# Side-chain swaps in a nanobody against a Bacillaceae cytosolic protein

Target, a cytosolic protein from Bacillaceae: MKTMYDVQQLLKRFGTFIYTGNRLADLDLMESELKEIKNMNMLQANDYTQALLLVRKEKRRLKQMEERNNDISNGD

Starting nanobody: QVQLQESGGGLVQAGGSLRLSCTYSGQTSSIVLVGWFRQAPGKERETVATIWFDDGSTQYADAVKGRFTISRDNAKDTVYLEMNSLKPEDTAVYYCASFRRGYNENAKFNWGQGTQVTVSS

Backbone model:
């Protein structure tokens, strides 16, 4: 488990397809589904932890980009 | 929506056998897998066995390997758990659950109501 592509392939195996058109909303759904699969003991703890870290890292990256864009738009 | 109903639980002596049945209905073409799970009093629910509907592959918990067999009869819309060489440690409520295909959805897991299995020494 090394990339967001790997997370998407894992979810695809479970029949989960997430394409809402909003990337942060997609990542929220991915995290919720990973938690459900983990709670069902269908996902080894190491794979869950790696997948969760990847999703949360991507959410942070997008939120930081949005904050920087807002600072630029305010003309500072 | 998928509905699931378990049957076949009961009281059995150690070394005995039971077959559990899980009959599914509703949007059954969307099912990706069916699993058997169990929960003993005061313990977390644990996975016992799973069967994937696309290729028929199966997985088992280490504690039941060689003793339990999961199988599927498509004509009867039923998944079975054959339990042999039962031990008192197998005493639990047994649940079947289905995981269904979904698009932009959470919480696609549907549970049955459970059936009690009690193994006496």
């Amino acid at each position: 488990m090394k990339t967001m592509y790997d997370v998407q392939q894992l979810l695809k195996r479970f029949g989960t397809f997430i394409y809402t058109g909003n990337r942060l909303a997609d990542l929220d759904l991915m995290e919720s589904e990973l938690k459900e699969i983990k709670n069902m003991n269908m996902l080894q703890a190491n794979d869950y932890t790696q997948a969760l870290l990847l999703v949360r890292k991507e959410k942070r990256r997008l939120k930081q980009m949005e904050e920087r864009n807002n600072d630029i738009s305010n003309g500072d | 929506q998928v509905q699931l109903q378990e049957s076949g639980g009961g009281l059995v002596q150690a070394g005995g056998s039971l077959r559990l049945s899980c009959t599914y209905s509703g949007q059954t073409s969307s099912i990706v897998l069916v699993g058997w799970f169990r929960q003993a009093p005061g313990k977390e629910r644990e996975t016992v066995a799973t069967i994937w509907f696309d290729d028929g592959s199966t997985q088992y918990a280490d504690a039941v390997k060689g003793r339990f067999t999961i199988s599927r009869d498509n004509a009867k819309d039923t998944v079975y758990l054959e339990m042999n060489s039962l031990k008192p440690e197998d005493t639990a409520v047994y649940y079947c659950a289905s995981f269904r295909r979904g698009y932009n959805e959470n919480a696609k897991f549907n549970w049955g109501q459970g059936t009690q299995v009690t193994v006496s020494s």

The site on the target combined helical residues (R13, F14, L29, E33, E36, I37, M40) with loops (G15 to Y19, N41, M42). The nanobody's CDR3 paired its backbone with target G15 and F17, CDR2 met target R13, and framework aromatics covered target M40. Numbering is sequential along each chain, without an antibody scheme.

All structures and binding outcomes were computed, and none was tested by experiment. Each mutant was built from, and compared with, the best design so far, called the baseline.

## 1. F99R

The F99R mutant was predicted to be a far stronger binder and became the baseline. In CDR3, phenylalanine had only rested against target F14. Arginine hydrogen-bonded to that residue's backbone and formed a salt bridge with target E33, suggesting that this spot suited a long, positively charged donor.

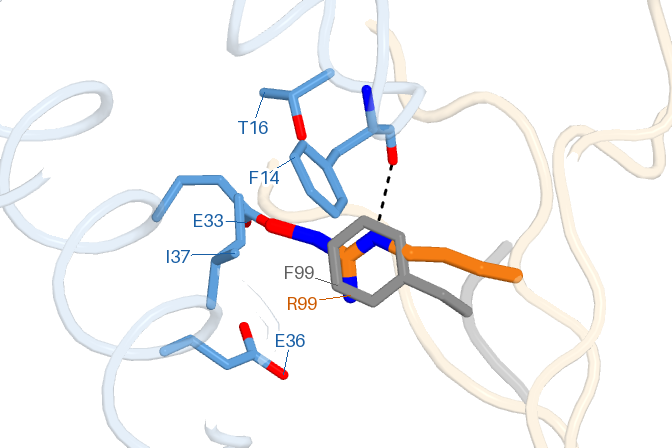
F99R near target F14, E33 and E36, with the old side chain gray, the new one orange and target residues blue. These views use one predicted model apiece and draw its polar contacts as dashes; the text follows the consensus of the predictions, so the two can differ.

## 2. L33F, W52Q, R99Y, G102Y

With L33F, W52Q, R99Y and G102Y, predicted affinity fell far behind. No reliable pose emerged. The swaps altered residues that had gripped target R13, F14, G15, F17, E33 and M42, so blame could not be assigned to any one.

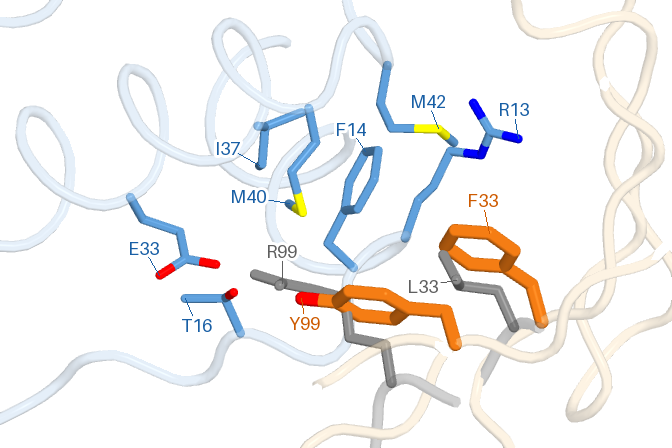
R99Y and L33F near target F14, E33 and M42.

## 3. N106P

For N106P, the modelled interface bound worse. This CDR3 asparagine had hydrogen-bonded to target S32 and leaned on target E33. Proline touched target L29 instead, a nonpolar contact that apparently did not repay the loss.

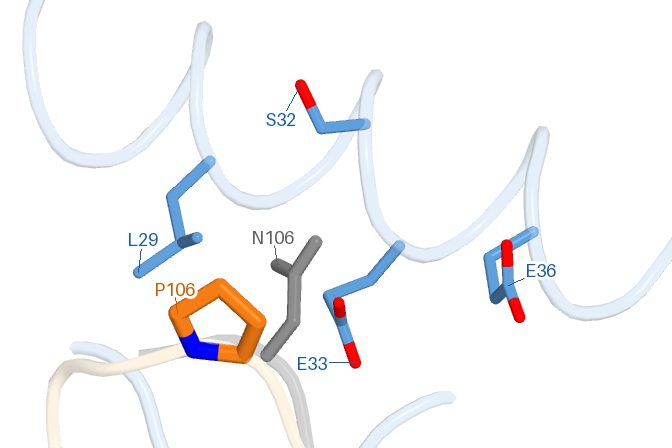
N106P near target L29, S32 and E33.

## 4. G102N

G102N left predicted binding about the same. Both residues held target G15 and F17 through backbone hydrogen bonds, which probably explained why adding this side chain mattered little.

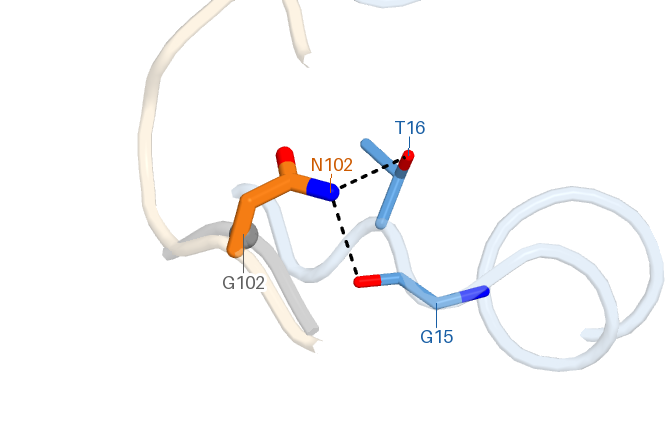
G102N near target G15 and T16.

## 5. F109W

The F109W mutant was predicted to be neither stronger nor weaker. The larger CDR3 ring covered target M40 as well as M42, and binder R99 reached target E36. Binder N106 lost its bond to target S32, perhaps cancelling those gains.

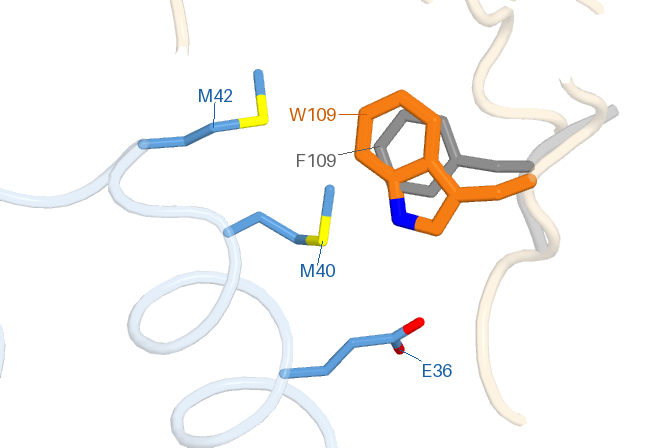
F109W near target E36, M40 and M42.

## 6. W52F, D54G, S57V, R99F

Together, W52F, D54G, S57V and R99F put computed affinity far behind the baseline. The model could not place the nanobody with confidence. The swaps removed side chains that had bonded to target R13 from CDR2 and to target F14 and E33 from CDR3, plausibly stripping polar anchors from both loops.

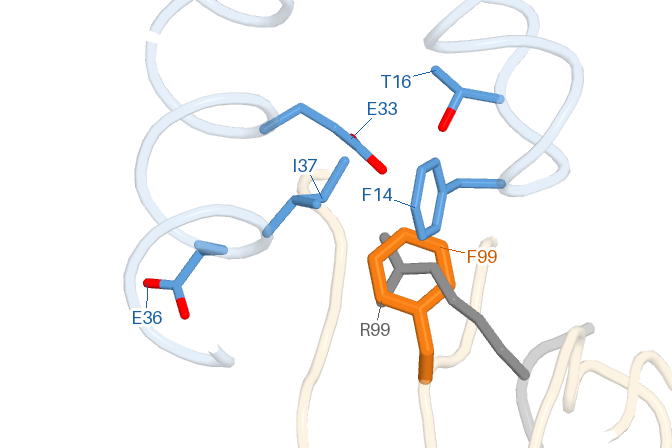
R99F near target F14, E33 and E36.

## 7. N104D

With N104D, the interface was predicted to bind worse. Aspartate kept the hydrogen bonds to the backbone of target F17 and Y19 but stopped packing against Y19, and binder N106 released target S32. A negative charge may have been poorly accommodated beside this largely nonpolar loop.

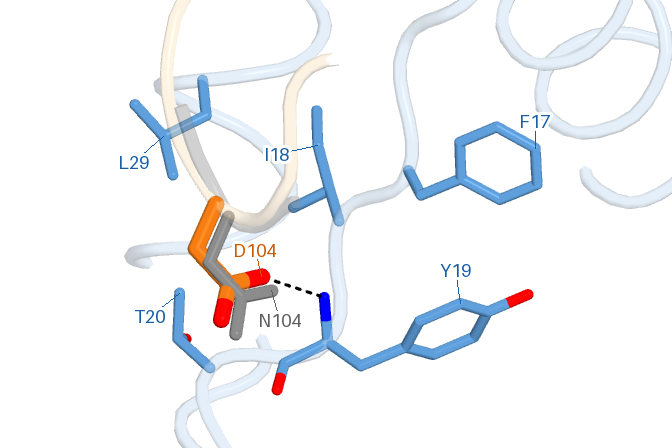
N104D near target F17, Y19 and T20.

## 8. G102N, E105R, N106P, F109W

Combining G102N, E105R, N106P and F109W improved predicted binding, and all four entered the baseline. Binder N102 kept the backbone pairing, R105 only grazed target T16 and L29, and P106 traded target S32 and E33 for L29. Binder W109 covered target M40 and M42 and hydrogen-bonded to target E36, which binder R99 also engaged.

Three of these swaps had been neutral or unfavorable alone, and E105R was never isolated. The gain could have come from that charge reversal or from the combination.

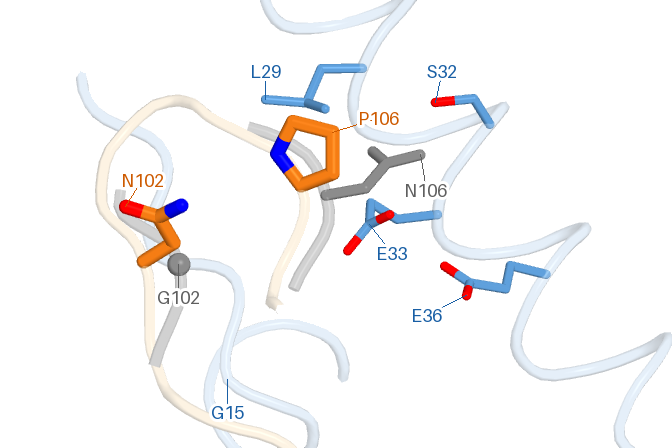
G102N and N106P near target G15, L29 and E33.

## 9. W52F, S57V, R100E, N102S

The mutant carrying W52F, S57V, R100E and N102S was predicted to bind about as well as the baseline. In CDR2, F52 still lay against target R13 and F14, although both swaps there gave up hydrogen bonds to R13. In CDR3, position 100 stayed peripheral and S102 kept the backbone pairing. The lost bonds seemed dispensable in this setting.

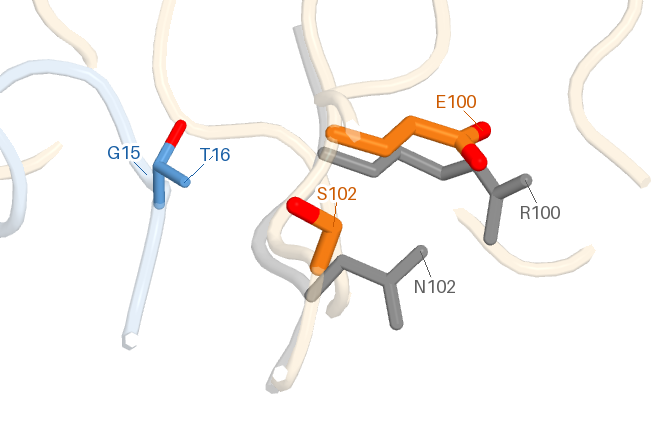
N102S and R100E near target G15 and T16.

## 10. W109F

The predicted affinity of W109F came out behind. Phenylalanine still covered target M40 and M42 but, lacking the indole NH, could not hydrogen-bond to target E36. Binder R99 lost E36 too. Given the neutral result in mutant 5, tryptophan's value appeared to depend on the surrounding loop.

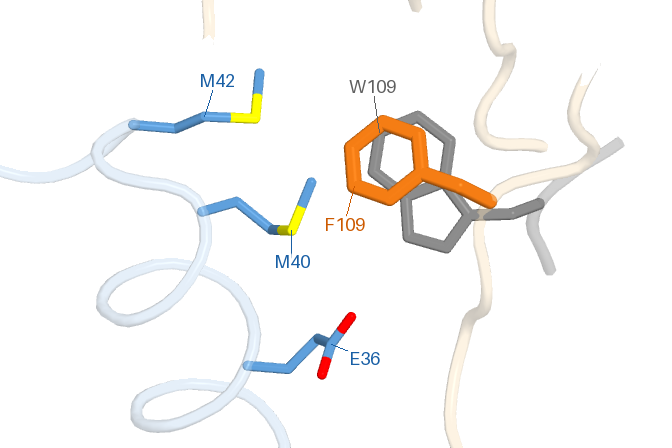
W109F near target E36, M40 and M42.

## 11. N102S

For N102S, the modelled interface bound no differently. Serine preserved the backbone bonds to target G15 and F17. Binder R99 lost target E36 here as well, so that salt bridge alone was unlikely to explain the previous result.

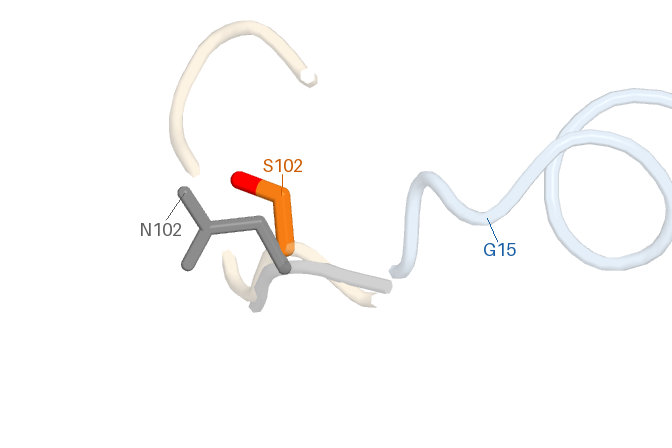
N102S near target G15.

## 12. R101W, Y103I, P106V, W109F

R101W, Y103I, P106V and W109F together impaired predicted binding. Binder W101 added target K12, and V106 moved from target L29 to S32, E33 and E36. However, I103 barely reached target F17, where tyrosine had covered F17 and Y19, and F109 lost the bond to target E36. W109F had been costly alone, leaving the other swaps' effects uncertain.

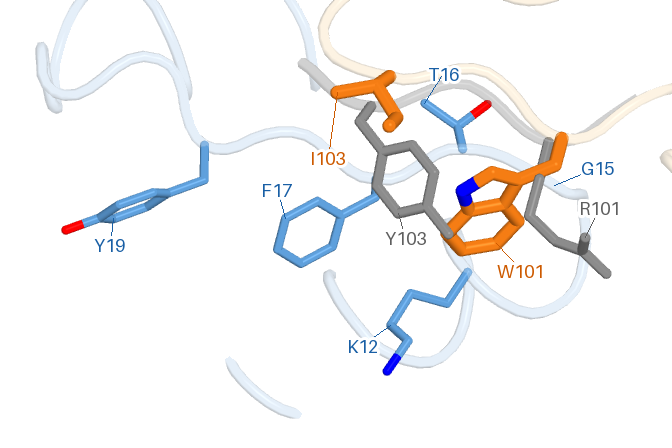
R101W and Y103I near target K12, F17 and Y19.

## 13. V34M

The V34M mutant was predicted to be the stronger binder and became the baseline. Neither side chain at this CDR1 position touched the target consistently, while binder V32 lost target F14 and binder N104 lost its bond to target Y19. The contacts did not explain the gain, though altered packing within the nanobody was one possibility.

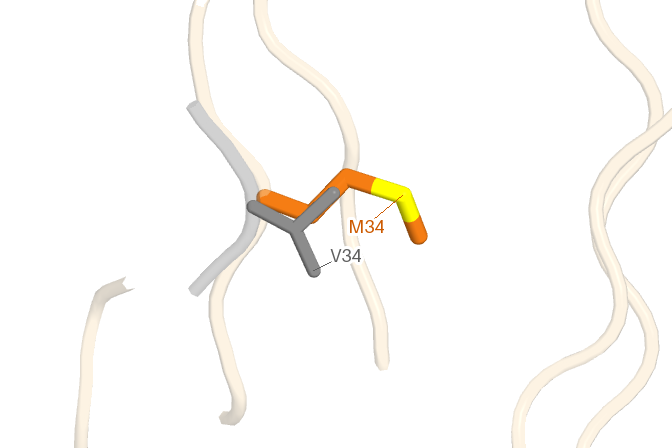
V34M, with no target residue close enough to be drawn.

## 14. N104D

On this baseline, N104D left computed affinity far behind. The backbone pairing with target F17 survived, but binder L33, R99 and R101 lost target M42, E36 and G15, respectively. As in mutant 7, the carboxylate seemed a poor fit, perhaps unsettling contacts well beyond its own.

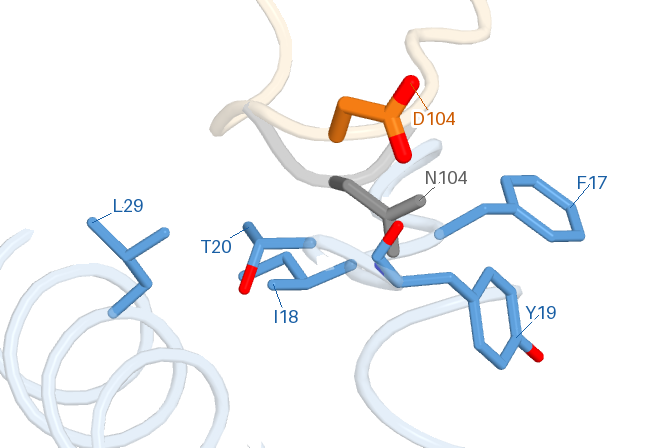
N104D near target F17, I18 and Y19.

## 15. W52F, N104G, R105E, W109L

With W52F, N104G, R105E and W109L, the interface was predicted to bind far worse. Binder F52 lost the hydrogen bond to target R13, and L109 kept target M40 but lost M42 and E36. Binder G104 retained its backbone pairing, while E105 brought a negative charge near target E33. Repulsion, a looser loop and thinner packing could all have contributed.

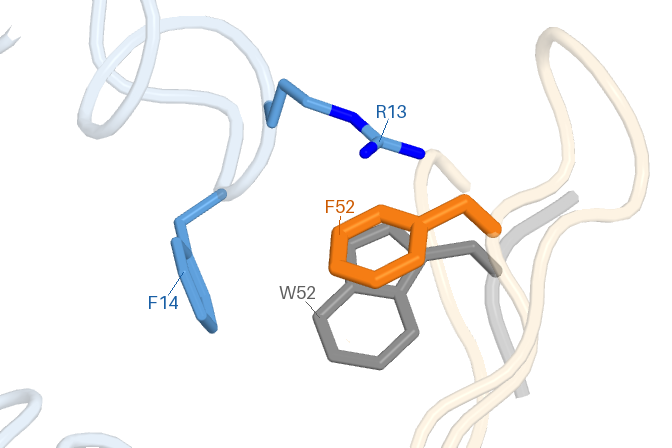
W52F near target R13 and F14.

## 16. N102Q

N102Q weakened predicted binding. The backbone bonds to target G15 and F17 remained, but binder R101 and A107 no longer packed against G15. Glutamine's extra length may have disturbed the loop, although similar losses in mutant 9 had been tolerated.

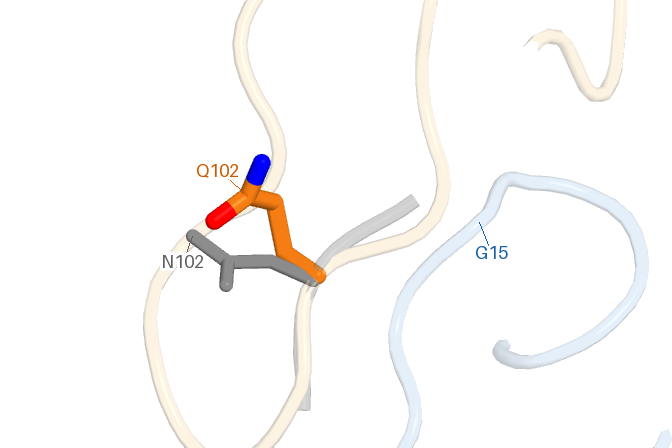
N102Q near target G15.

## 17. N102G

The N102G mutant was predicted to be about equal to the baseline and was not kept. Glycine made the same backbone bonds to target G15 and F17, again suggesting that this position needed no side chain.

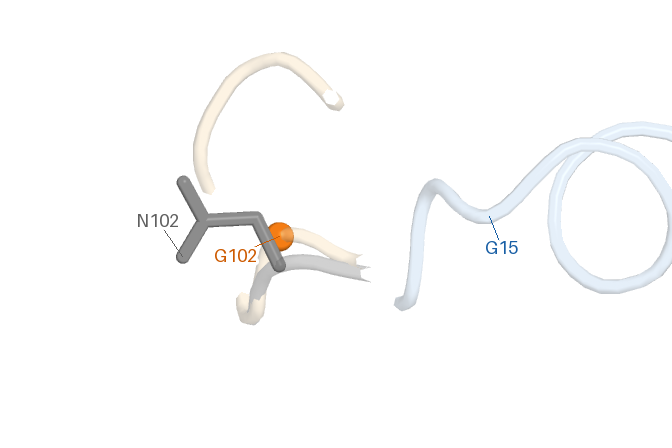
N102G near target G15.

## The resulting design

The best design was mutant 13, carrying V34M, F99R, G102N, E105R, N106P and F109W. It was predicted to bind far better than the starting nanobody, with a confidently modelled interface.

Final sequence: QVQLQESGGGLVQAGGSLRLSCTYSGQTSSIVLMGWFRQAPGKERETVATIWFDDGSTQYADAVKGRFTISRDNAKDTVYLEMNSLKPEDTAVYYCASRRRNYNRPAKWNWGQGTQVTVSS

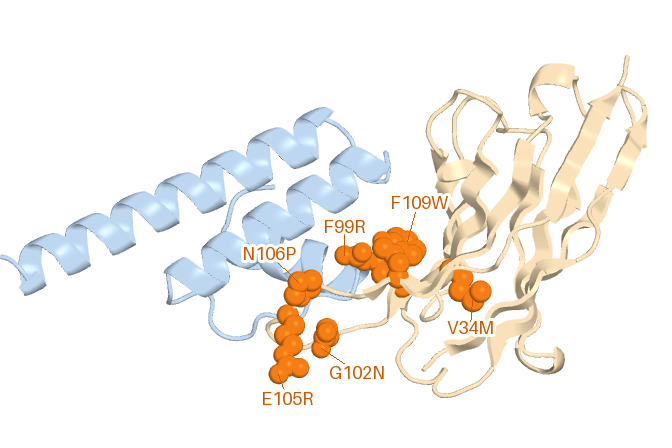
The final complex, with the target pale blue, the binder pale orange and side chains that differ from the start as orange spheres.

## What this target wants from a binder

Most clearly, the predictions favored arginine at binder position 99, linking the backbone of target F14 to the acidic E33 and E36. They favored a CDR3 paired with the backbone of target G15 and F17, with glycine, serine or asparagine at binder 102 and asparagine at 104. Tryptophan at binder 109 suited target M40, M42 and E36 once R105 and P106 were present, and methionine at binder 34 helped for unclear reasons.

The favored designs also kept an aromatic at binder 52 against target R13 and F14, binder D54 paired with target R13, and binder Y103 over the target loop, though these were never tested singly.

The predictions argued against aspartate at binder 104, glutamine at 102, proline at 106 on its own, and a smaller side chain at 109 in the remodelled loop. Both mutants that replaced binder R99, each alongside other swaps, lost any dependable pose.